The target is the bacterial RNA polymerase subunit sigma-70.

Target sequence: MNDSYLIKRFQNGEKEAFDELVNKHYQETCNLFIRLSGNRMDANDLCQETFIRVYRYIKKFKFESKFSTWLYRIAINVFKSYHRKLKIRKVFSFEEQAELAIVKDEENPREIDPELWNAINTLPNKQKMIITLRIFQELPFKDVSAILNISENSAKVNYHHAIKNLRKKVQD

Starting binder sequence: SRRERRRRVIEAAREGFAELRARSGSSSSSGKVSWSDFAAVVKRLKRERGFDADDVLYVAMSFDIQ

Co-folded model of the target and the binder:
């Protein structure tokens, strides 16, 4: 049932192992994108794109890190591309955005409080990614730093700046 | 109300942190909460009190985690 077992089965030609791997990780990956993008339809698209890239590259996975770390690196890169594309889509058309909705809509986890949501969305992308990985994915700074390819100290400093910024925007 | 929920969430977390420290016998440090204590309390409160992602972030904003 662990990720290494599923990946090795897939690398050895057992195609069903990939479907099992996707099913195991899909919901948490989708939740990541919901929190980063603020848009459930876009999050479904980003999650699908992430697993298309996983399929393409999984035979190159070298077991030198946890699969989840490797997966979230891909997801973070997908999100960065989306952010750039989002600016382009706002210039051209809103209707095309709606047509990209993902067919599969998983159970709907409780959305973040609108006040918190607005505050998070005002954060610089690095701070938003750190808060999302640290708090919502409940990852230690070692894993956050590995995923974002920054030093652990940089992750800690940016986390504390993010929390300070959130406190200012979400006051009693 | 959200304000009332936030207050209850923070008090529940404070009680959980105090309980863990009493059981371990460790004295209160400089007011910091270790990641392991944070994770343990959050996990329990999700199970017992229905804590969600909003609640977890409010706890992280209210306590010095790490």
């Amino acid at each position: 049932m662990n990720d290494s077992y599923l990946i090795k089965r897939f690398q050895n030609g057992e195609k069903e192992a990939f479907d099992e791997l996707v099913n195991k990780h899909y919901q948490e990956t989708c939740n990541l994108f919901i929190r980063l993008s603020g848009n459930r339809m876009d999050a479904n698209d980003l999650c699908q794109e992430t697993f298309i890239r996983v399929y393409r590259y999984i035979k190159k996975f070298k077991f030198e890190s946890k699969f989840s770390t490797w997966l979230y690196r891909i997801a973070i890169n997908v999100f960065k591309s989306y952010h750039r594309k989002l600016k382009i889509r706002k210039v051209f058309s809103f209707e095309e955005q709606a047509e990209l909705a993902i067919v599969k809509d998983e159970e709907n986890p409780r959305e973040i409080d609108p006040e918190l949501w607005n505050a998070i969305n005002t954060l610089p992308n690095k701070q938003k990614m750190i808060i999302t990985l640290r708090i919502f994915q409940e990852l230690p700074f070692k894993d956050v730093s590995a995923i974002l390819n920054i030093s652990e100290n940089s992750a800690k400093v940016n986390y504390h700046h993010a929390i300070k910024n959130l406190r200012k925007k979400v006051q009693d | 109300s959200r304000r009332e929920r936030r207050r209850r969430v923070i008090e529940a977390a404070r009680e959980g942190f105090a309980e863990l420290r009493a059981r371990s016998g460790s004295s209160s440090s400089s007011g910091k909460v270790s990641w392991s204590d944070f994770a343990a309390v959050v996990k329990r409160l999700k199970r017992e009190r229905g804590f969600d992602a909003d609640d977890v972030l409010y706890v992280a904003m209210s306590f010095d985690i790490q």

Every structure described here is computed, so each statement about binding is a prediction rather than a measurement.

## Mutant 1

The binder mutations W35A and Y58D are predicted to diminish binding relative to the starting design, which remains the incumbent. In the second helix, W35 lies against target R134 and E138, whereas alanine only grazes R134. In the third, Y58 hydrogen-bonds to target D113 and covers L116, while aspartate finds no lasting partner. Removing either aromatic ring could account for the decline.

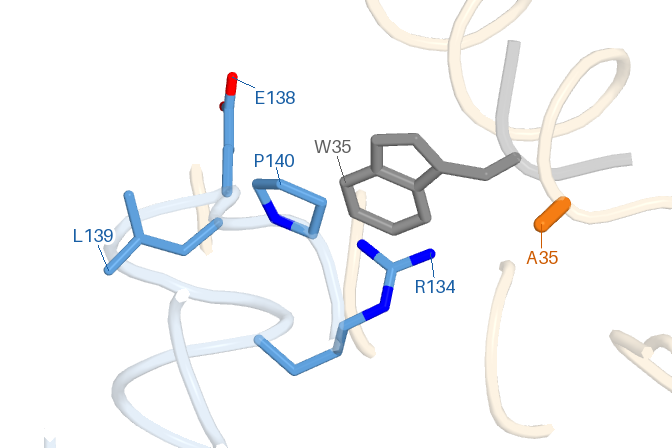
W35A near target R134, E138, L139 and P140, with the old side chain in gray, the new one in orange and target residues in blue. The close-ups each come from a single predicted structure, whose polar contacts are dashed; the text follows the consensus of the predictions, so the two can differ.

## Mutant 2

With W35Q and M61Q, the binder is far less likely to bind, by the model, and the pair is discarded. The incumbent's M61, in the third helix, rests on target L166, R167 and V170. A polar amide would plausibly suit this largely hydrophobic patch poorly, but the mutant cannot be placed reliably enough to show new contacts.

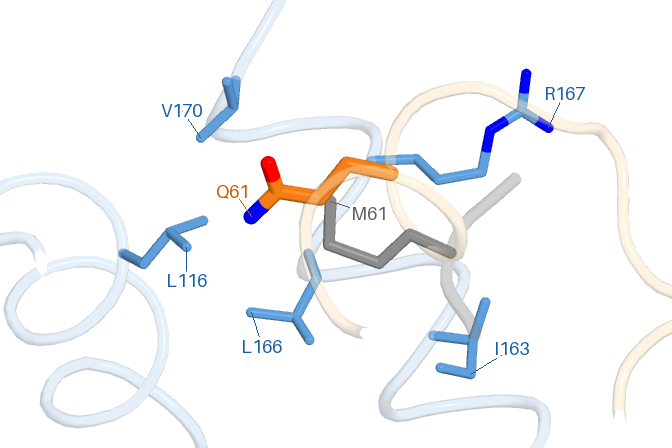
M61Q among target L116, I163, L166, R167 and V170.

## Mutant 3

Pairing W35Q with M61I leaves predicted binding about the same, and the incumbent stays. Q35 hydrogen-bonds to target R134 and touches F141. I61 sits against target I163, L166 and V170, preserving the backbone hydrogen bond to R167. Because this mutant differs from the previous one only at position 61, that earlier decline points to M61Q and suggests a need for a hydrophobic side chain here.

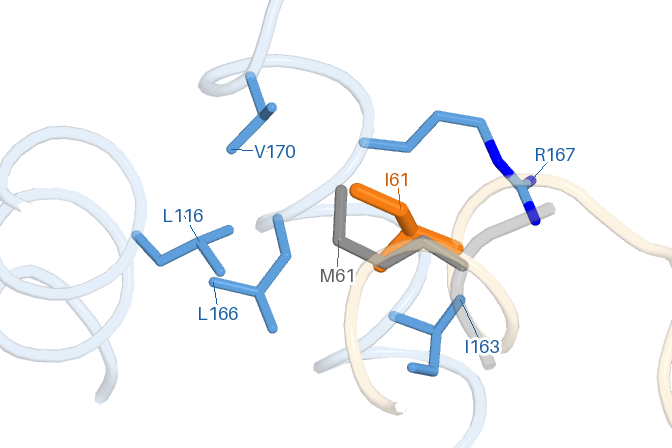
M61I beside target I163, L166, R167 and V170.

## Mutant 4

L57K and Y58H together are predicted to diminish binding sharply and are not retained. The binder's L57 nestles among target L116, I120, I135, F136 and L166, where burying a charged lysine should be costly. Histidine may also disturb the contacts of Y58 with target D113 and L116. With no dependable model of the complex, both explanations remain inferences.

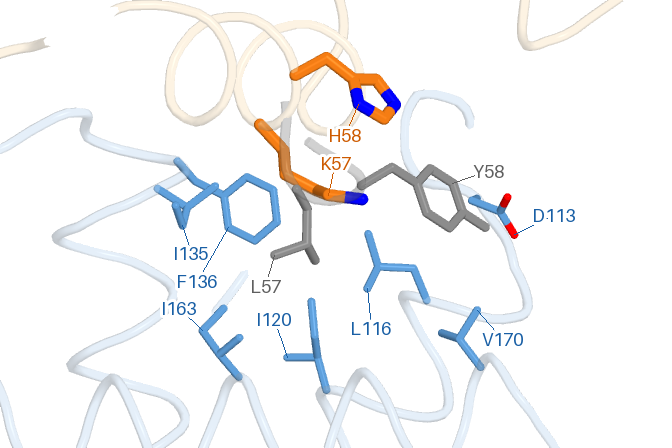
L57K and Y58H with target D113, L116, I120, I135 and F136.

## Mutant 5

The model finds the binder about as likely to bind with R5N and A53S as without them, so neither is adopted. Asparagine in the first helix removes a positive charge close to target R110, and serine at the start of the third helix touches target F136 as alanine does. Relieving that apparent repulsion brings no evident benefit in this combination.

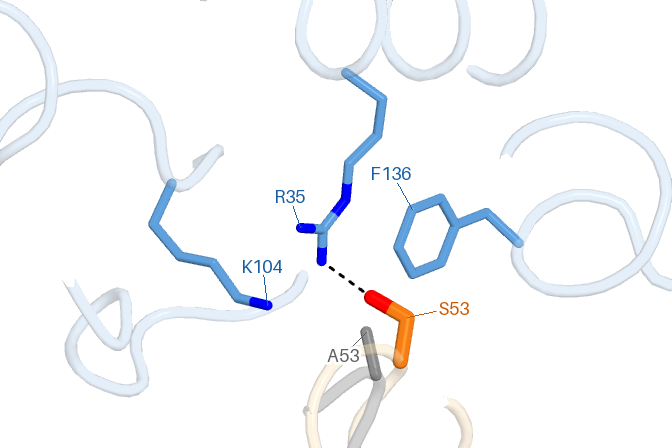
A53S near target R35, K104 and F136.

## Mutant 6

Combining M61Q with Q66M is predicted to diminish binding greatly, and the incumbent stands. The mutant has no convincing placement on the target. The binder's terminal Q66 only brushes target R134 and F141, so the likelier cause is again the polar glutamine facing target L166 and V170.

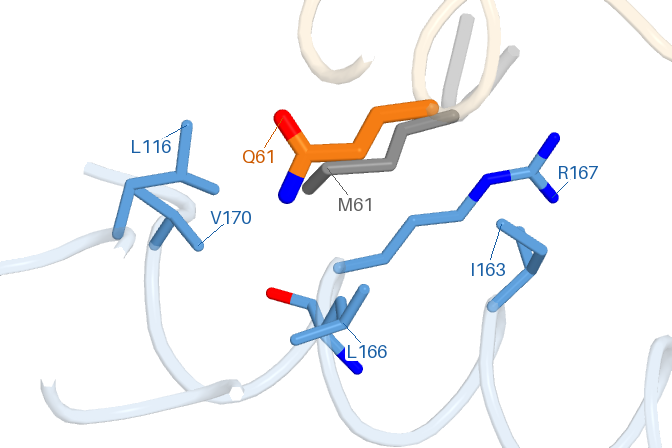
M61Q shown with target I163, L166, R167 and V170.

## Mutant 7

A53Y and M61W make the binder much less likely to bind, by the model, and are dropped. Tyrosine replaces a methyl group beside target F136, and tryptophan replaces a flexible chain on target L166, R167 and V170. Either ring might crowd the interface, although the predicted arrangement is too uncertain to locate a clash.

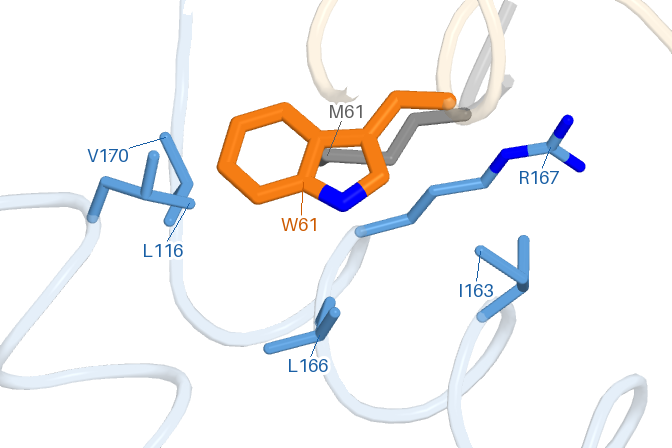
M61W with target L116, I163, L166, R167 and V170.

## Mutant 8

For A53L with A60S, the prediction is diminished binding, and the incumbent is kept. L53 reaches target R35 as well as F136, and S60 stays against target I135. However, the binder's V56 and L57 both lose touch with I135. A larger residue at one end of the helix, or a hydroxyl group facing isoleucine, may unsettle the hydrophobic packing between them.

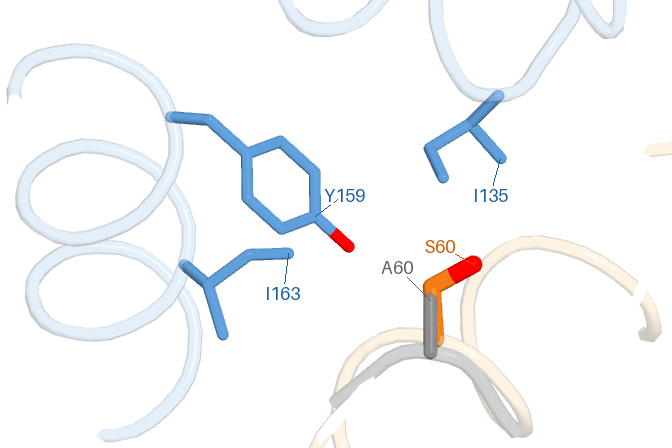
A60S near target I135, Y159 and I163.

## Mutant 9

Introducing W35R and A60Y is predicted to diminish binding severely, so both are rejected. The binder's new arginine brings a positive charge close to target R134. Y60 extends beyond target I135 to Y159, while binder V56 comes away from I135 and L57 from F136. Charge repulsion and a ring that props the helix away from the surface are both plausible causes.

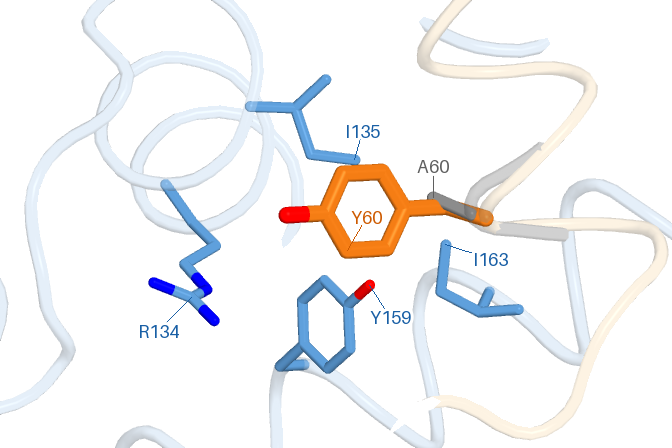
A60Y with target R134, I135, Y159 and I163.

## Mutant 10

The mutant carrying L57V and D64N is less likely to bind, by the model, and does not displace the incumbent. Valine retains target L116 and F136 but no longer reaches I120, I135 or L166. Neither residue at binder position 64 engages the target consistently, so an underfilled hydrophobic pocket is the more natural explanation.

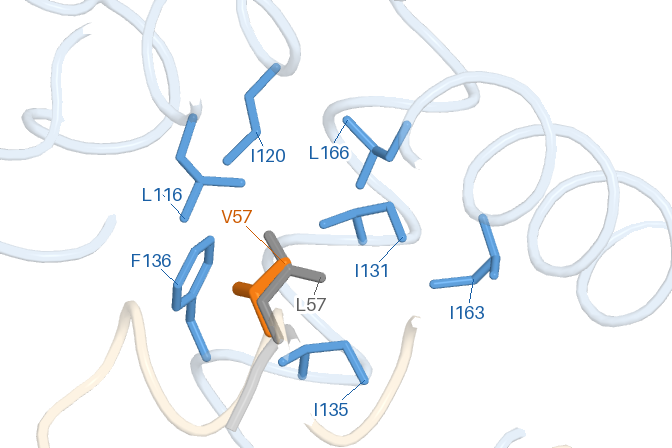
L57V among target L116, I120, I135, F136 and L166.

## Mutant 11

A53H and Y58I have little net effect on predicted binding and are not carried forward. H53 still touches target F136, and I58 covers target L116 without the tyrosine's hydrogen bond to D113. Binder M61 also gains contact with L116. The hydrogen bond thus appears dispensable here, and position 53 can evidently accommodate some rings.

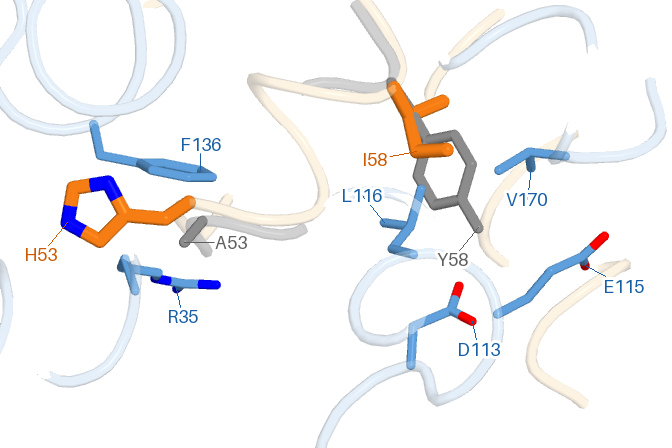
Y58I and A53H near target R35, D113, L116 and F136.

## Mutant 12

W35Q with A53D is predicted to boost binding, and this mutant becomes the incumbent. Q35 hydrogen-bonds to target R134 and the backbone of E138. D53 forms a salt bridge with target R35 and lies against W117 and F136, while binder D54 and L57 also engage W117. These gains seem to outweigh lost salt bridges from binder R6 and K46. Since W35Q brings no improvement in mutant 3, the new charge pair is an attractive explanation, though A53D is never tested alone.

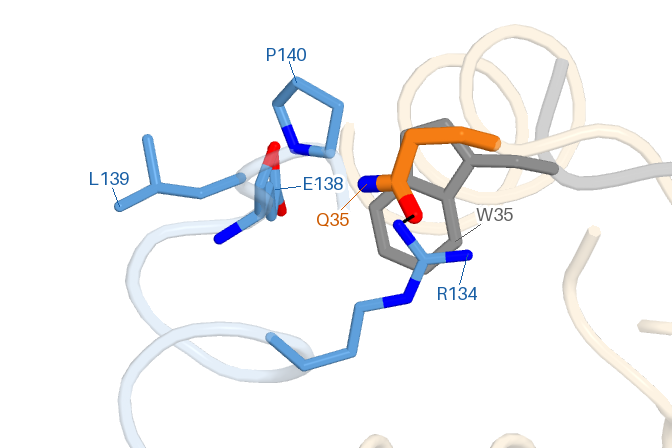
W35Q beside target R134, E138, L139 and P140.

## Mutant 13

Adding D54V and D64S to the new incumbent is predicted to diminish binding steeply, and neither is kept. Valine touches target I112 and L116 but cannot reproduce the hydrogen bonds from D54 to target W117 and the D113 backbone. Binder D53 and L57 also leave W117. As D64 only skims target H160, the decline probably arises around position 54.

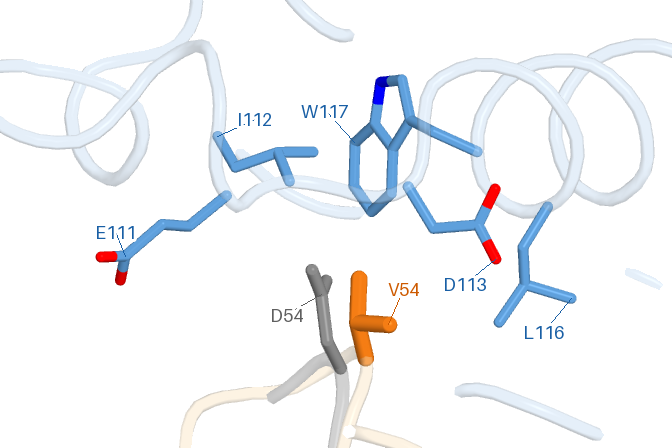
D54V with target I112, D113, L116 and W117.

## Mutant 14

By the model, R5Y and V56E leave the binder far less likely to bind, and the incumbent holds. No trustworthy complex emerges. Binder V56 rests on target F136, a nonpolar surface that offers a carboxylate little compensation for shedding water. Tyrosine in place of binder R5, beside target R110, may also contribute.

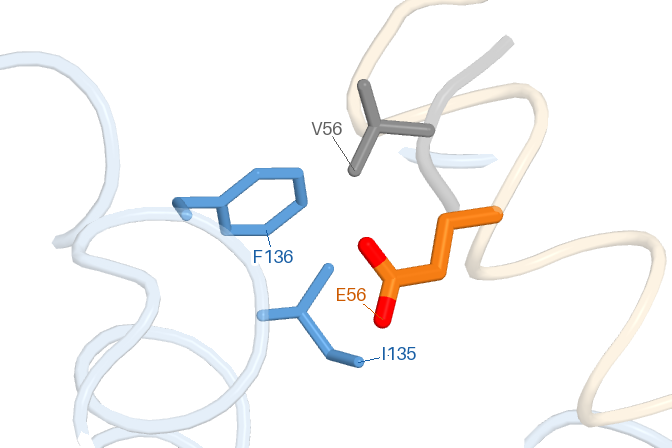
V56E next to target I135 and F136.

## Mutant 15

Predicted binding diminishes with D52T and D53S, which are set aside. The binder's loop residue D52 gives up its salt bridge with target R110, and S53 keeps F136 but loses target R35 and W117. The binder shifts, allowing its D54 to pair with R35 instead. This replacement apparently falls short of what the two original aspartates provide.

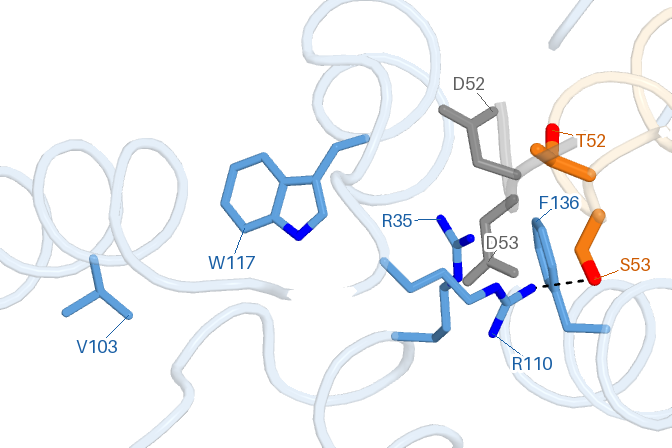
D53S and D52T with target R35, R110, W117 and F136.

## Mutant 16

D53Y together with D55E is predicted to diminish binding markedly, leaving the incumbent in place. Y53 lies against target R35 and F136 but cannot form a salt bridge. E55, although still acidic, fails to maintain the pairing of D55 with target R110. Binder D54 and L57 also lose target W117, so the cost may combine weaker charge pairing with looser packing.

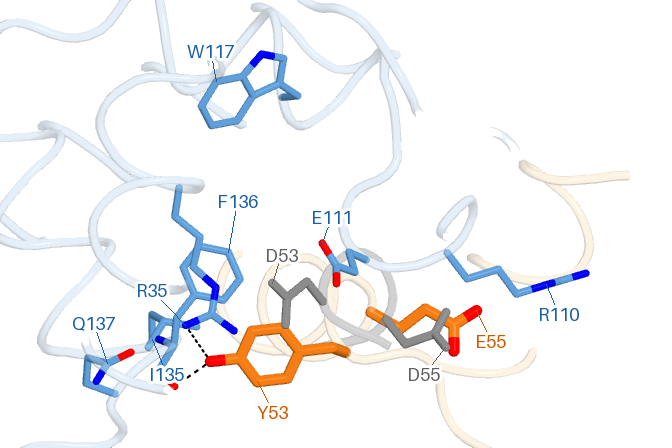
D53Y and D55E near target R35, R110, W117 and F136.

## Mutant 17

With K43R and D54M the binder is more likely to bind, by the model, and both pass into the incumbent. Where K43 in the second helix has no stable partner, R43 forms a salt bridge with target E138. M54 trades the aspartate's hydrogen bonds for packing against target E115, L116 and V170. The binder repositions, and its Y58 now hydrogen-bonds to E115. Methionine's reach may explain the contrast with valine in mutant 13, but its effect cannot be separated from that of R43.

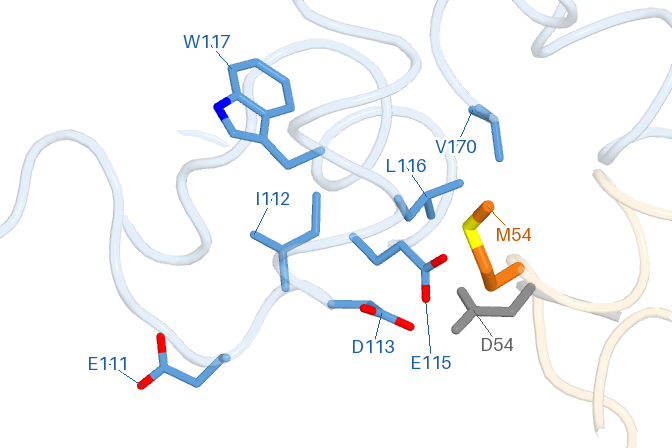
D54M among target D113, E115, L116, W117 and V170.

## Mutant 18

A39V and K46R are predicted to boost binding, and the incumbent takes on both second-helix mutations. V39 touches target E138, as alanine does. K46, which by this stage pairs with E138 again, gives way to an arginine that loses this salt bridge and sits near the like charge of target R35. The contacts do not explain the improvement.

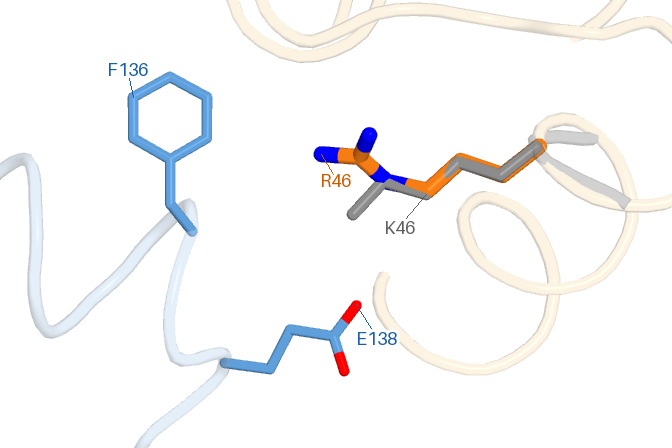
K46R near target F136 and E138.

## Mutant 19

The combination of D52V and A60Y is predicted to diminish binding and is not adopted. Valine removes a negative charge near target D113 but makes no persistent contact. Y60 remains on target I135, while binder F38 loses its hold on that residue. As in mutant 9, tyrosine seems to displace neighboring side chains from this surface.

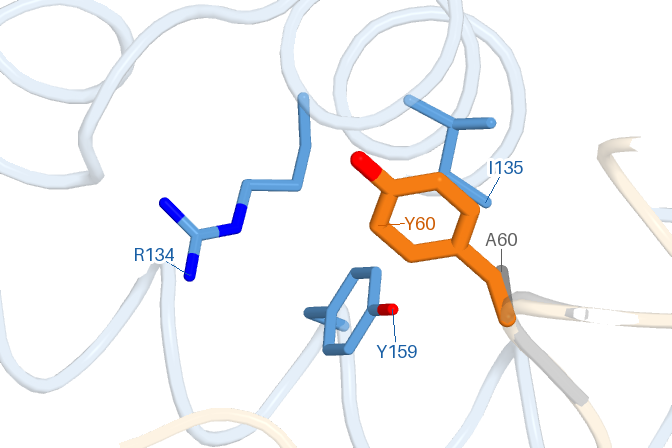
A60Y beside target R134, I135 and Y159.

## The resulting design

Mutant 18 is the best design overall, carrying W35Q, A39V, K43R, K46R, A53D and D54M. Its interface is modelled with confidence, and it is predicted to bind far better than the starting design.

Final binder sequence: SRRERRRRVIEAAREGFAELRARSGSSSSSGKVSQSDFVAVVRRLRRERGFDDMDVLYVAMSFDIQ

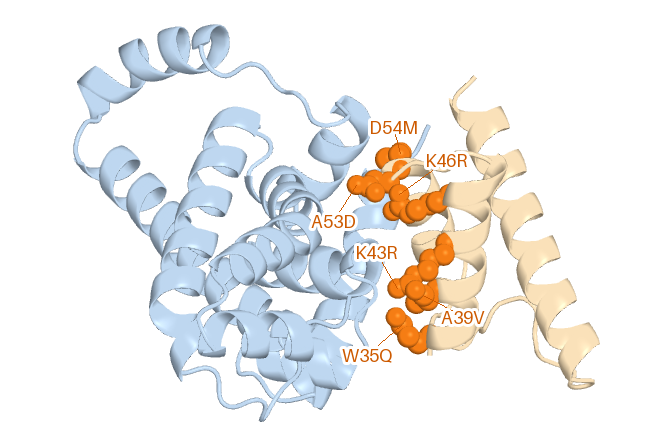
The final complex, with the target in pale blue, the binder in pale orange and side chains that differ from the start as orange spheres.

## What the target favors

The predictions favor a hydrophobic face on the binder's third helix, laid across target L116, I135, F136, L166 and V170. This face uses methionine at 54, valine at 56, leucine at 57, alanine at 60 and methionine at 61, where isoleucine also seems acceptable. F38 adds to the cover over target I135.

Around this core, the predictions favor complementary polar groups: aspartate at binder position 53 for target R35, arginine at 43 for target E138, and glutamine at 35 for target R134. Binder R2 and Y58 both engage target E115, although isoleucine at 58 is tolerated in the starting design. V39 and R46 belong to the best design without a clear structural reason.

The changes to avoid, by the model, are charge at binder positions 56 or 57, a shorter side chain at 57, glutamine or tryptophan at 61, serine or tyrosine at 60, tyrosine at 53, valine at 54, and a positive charge at 35 facing target R134. Because mutations are tested in pairs, these preferences are inferences, with the firmest being for a nonpolar, moderately sized side chain at position 61.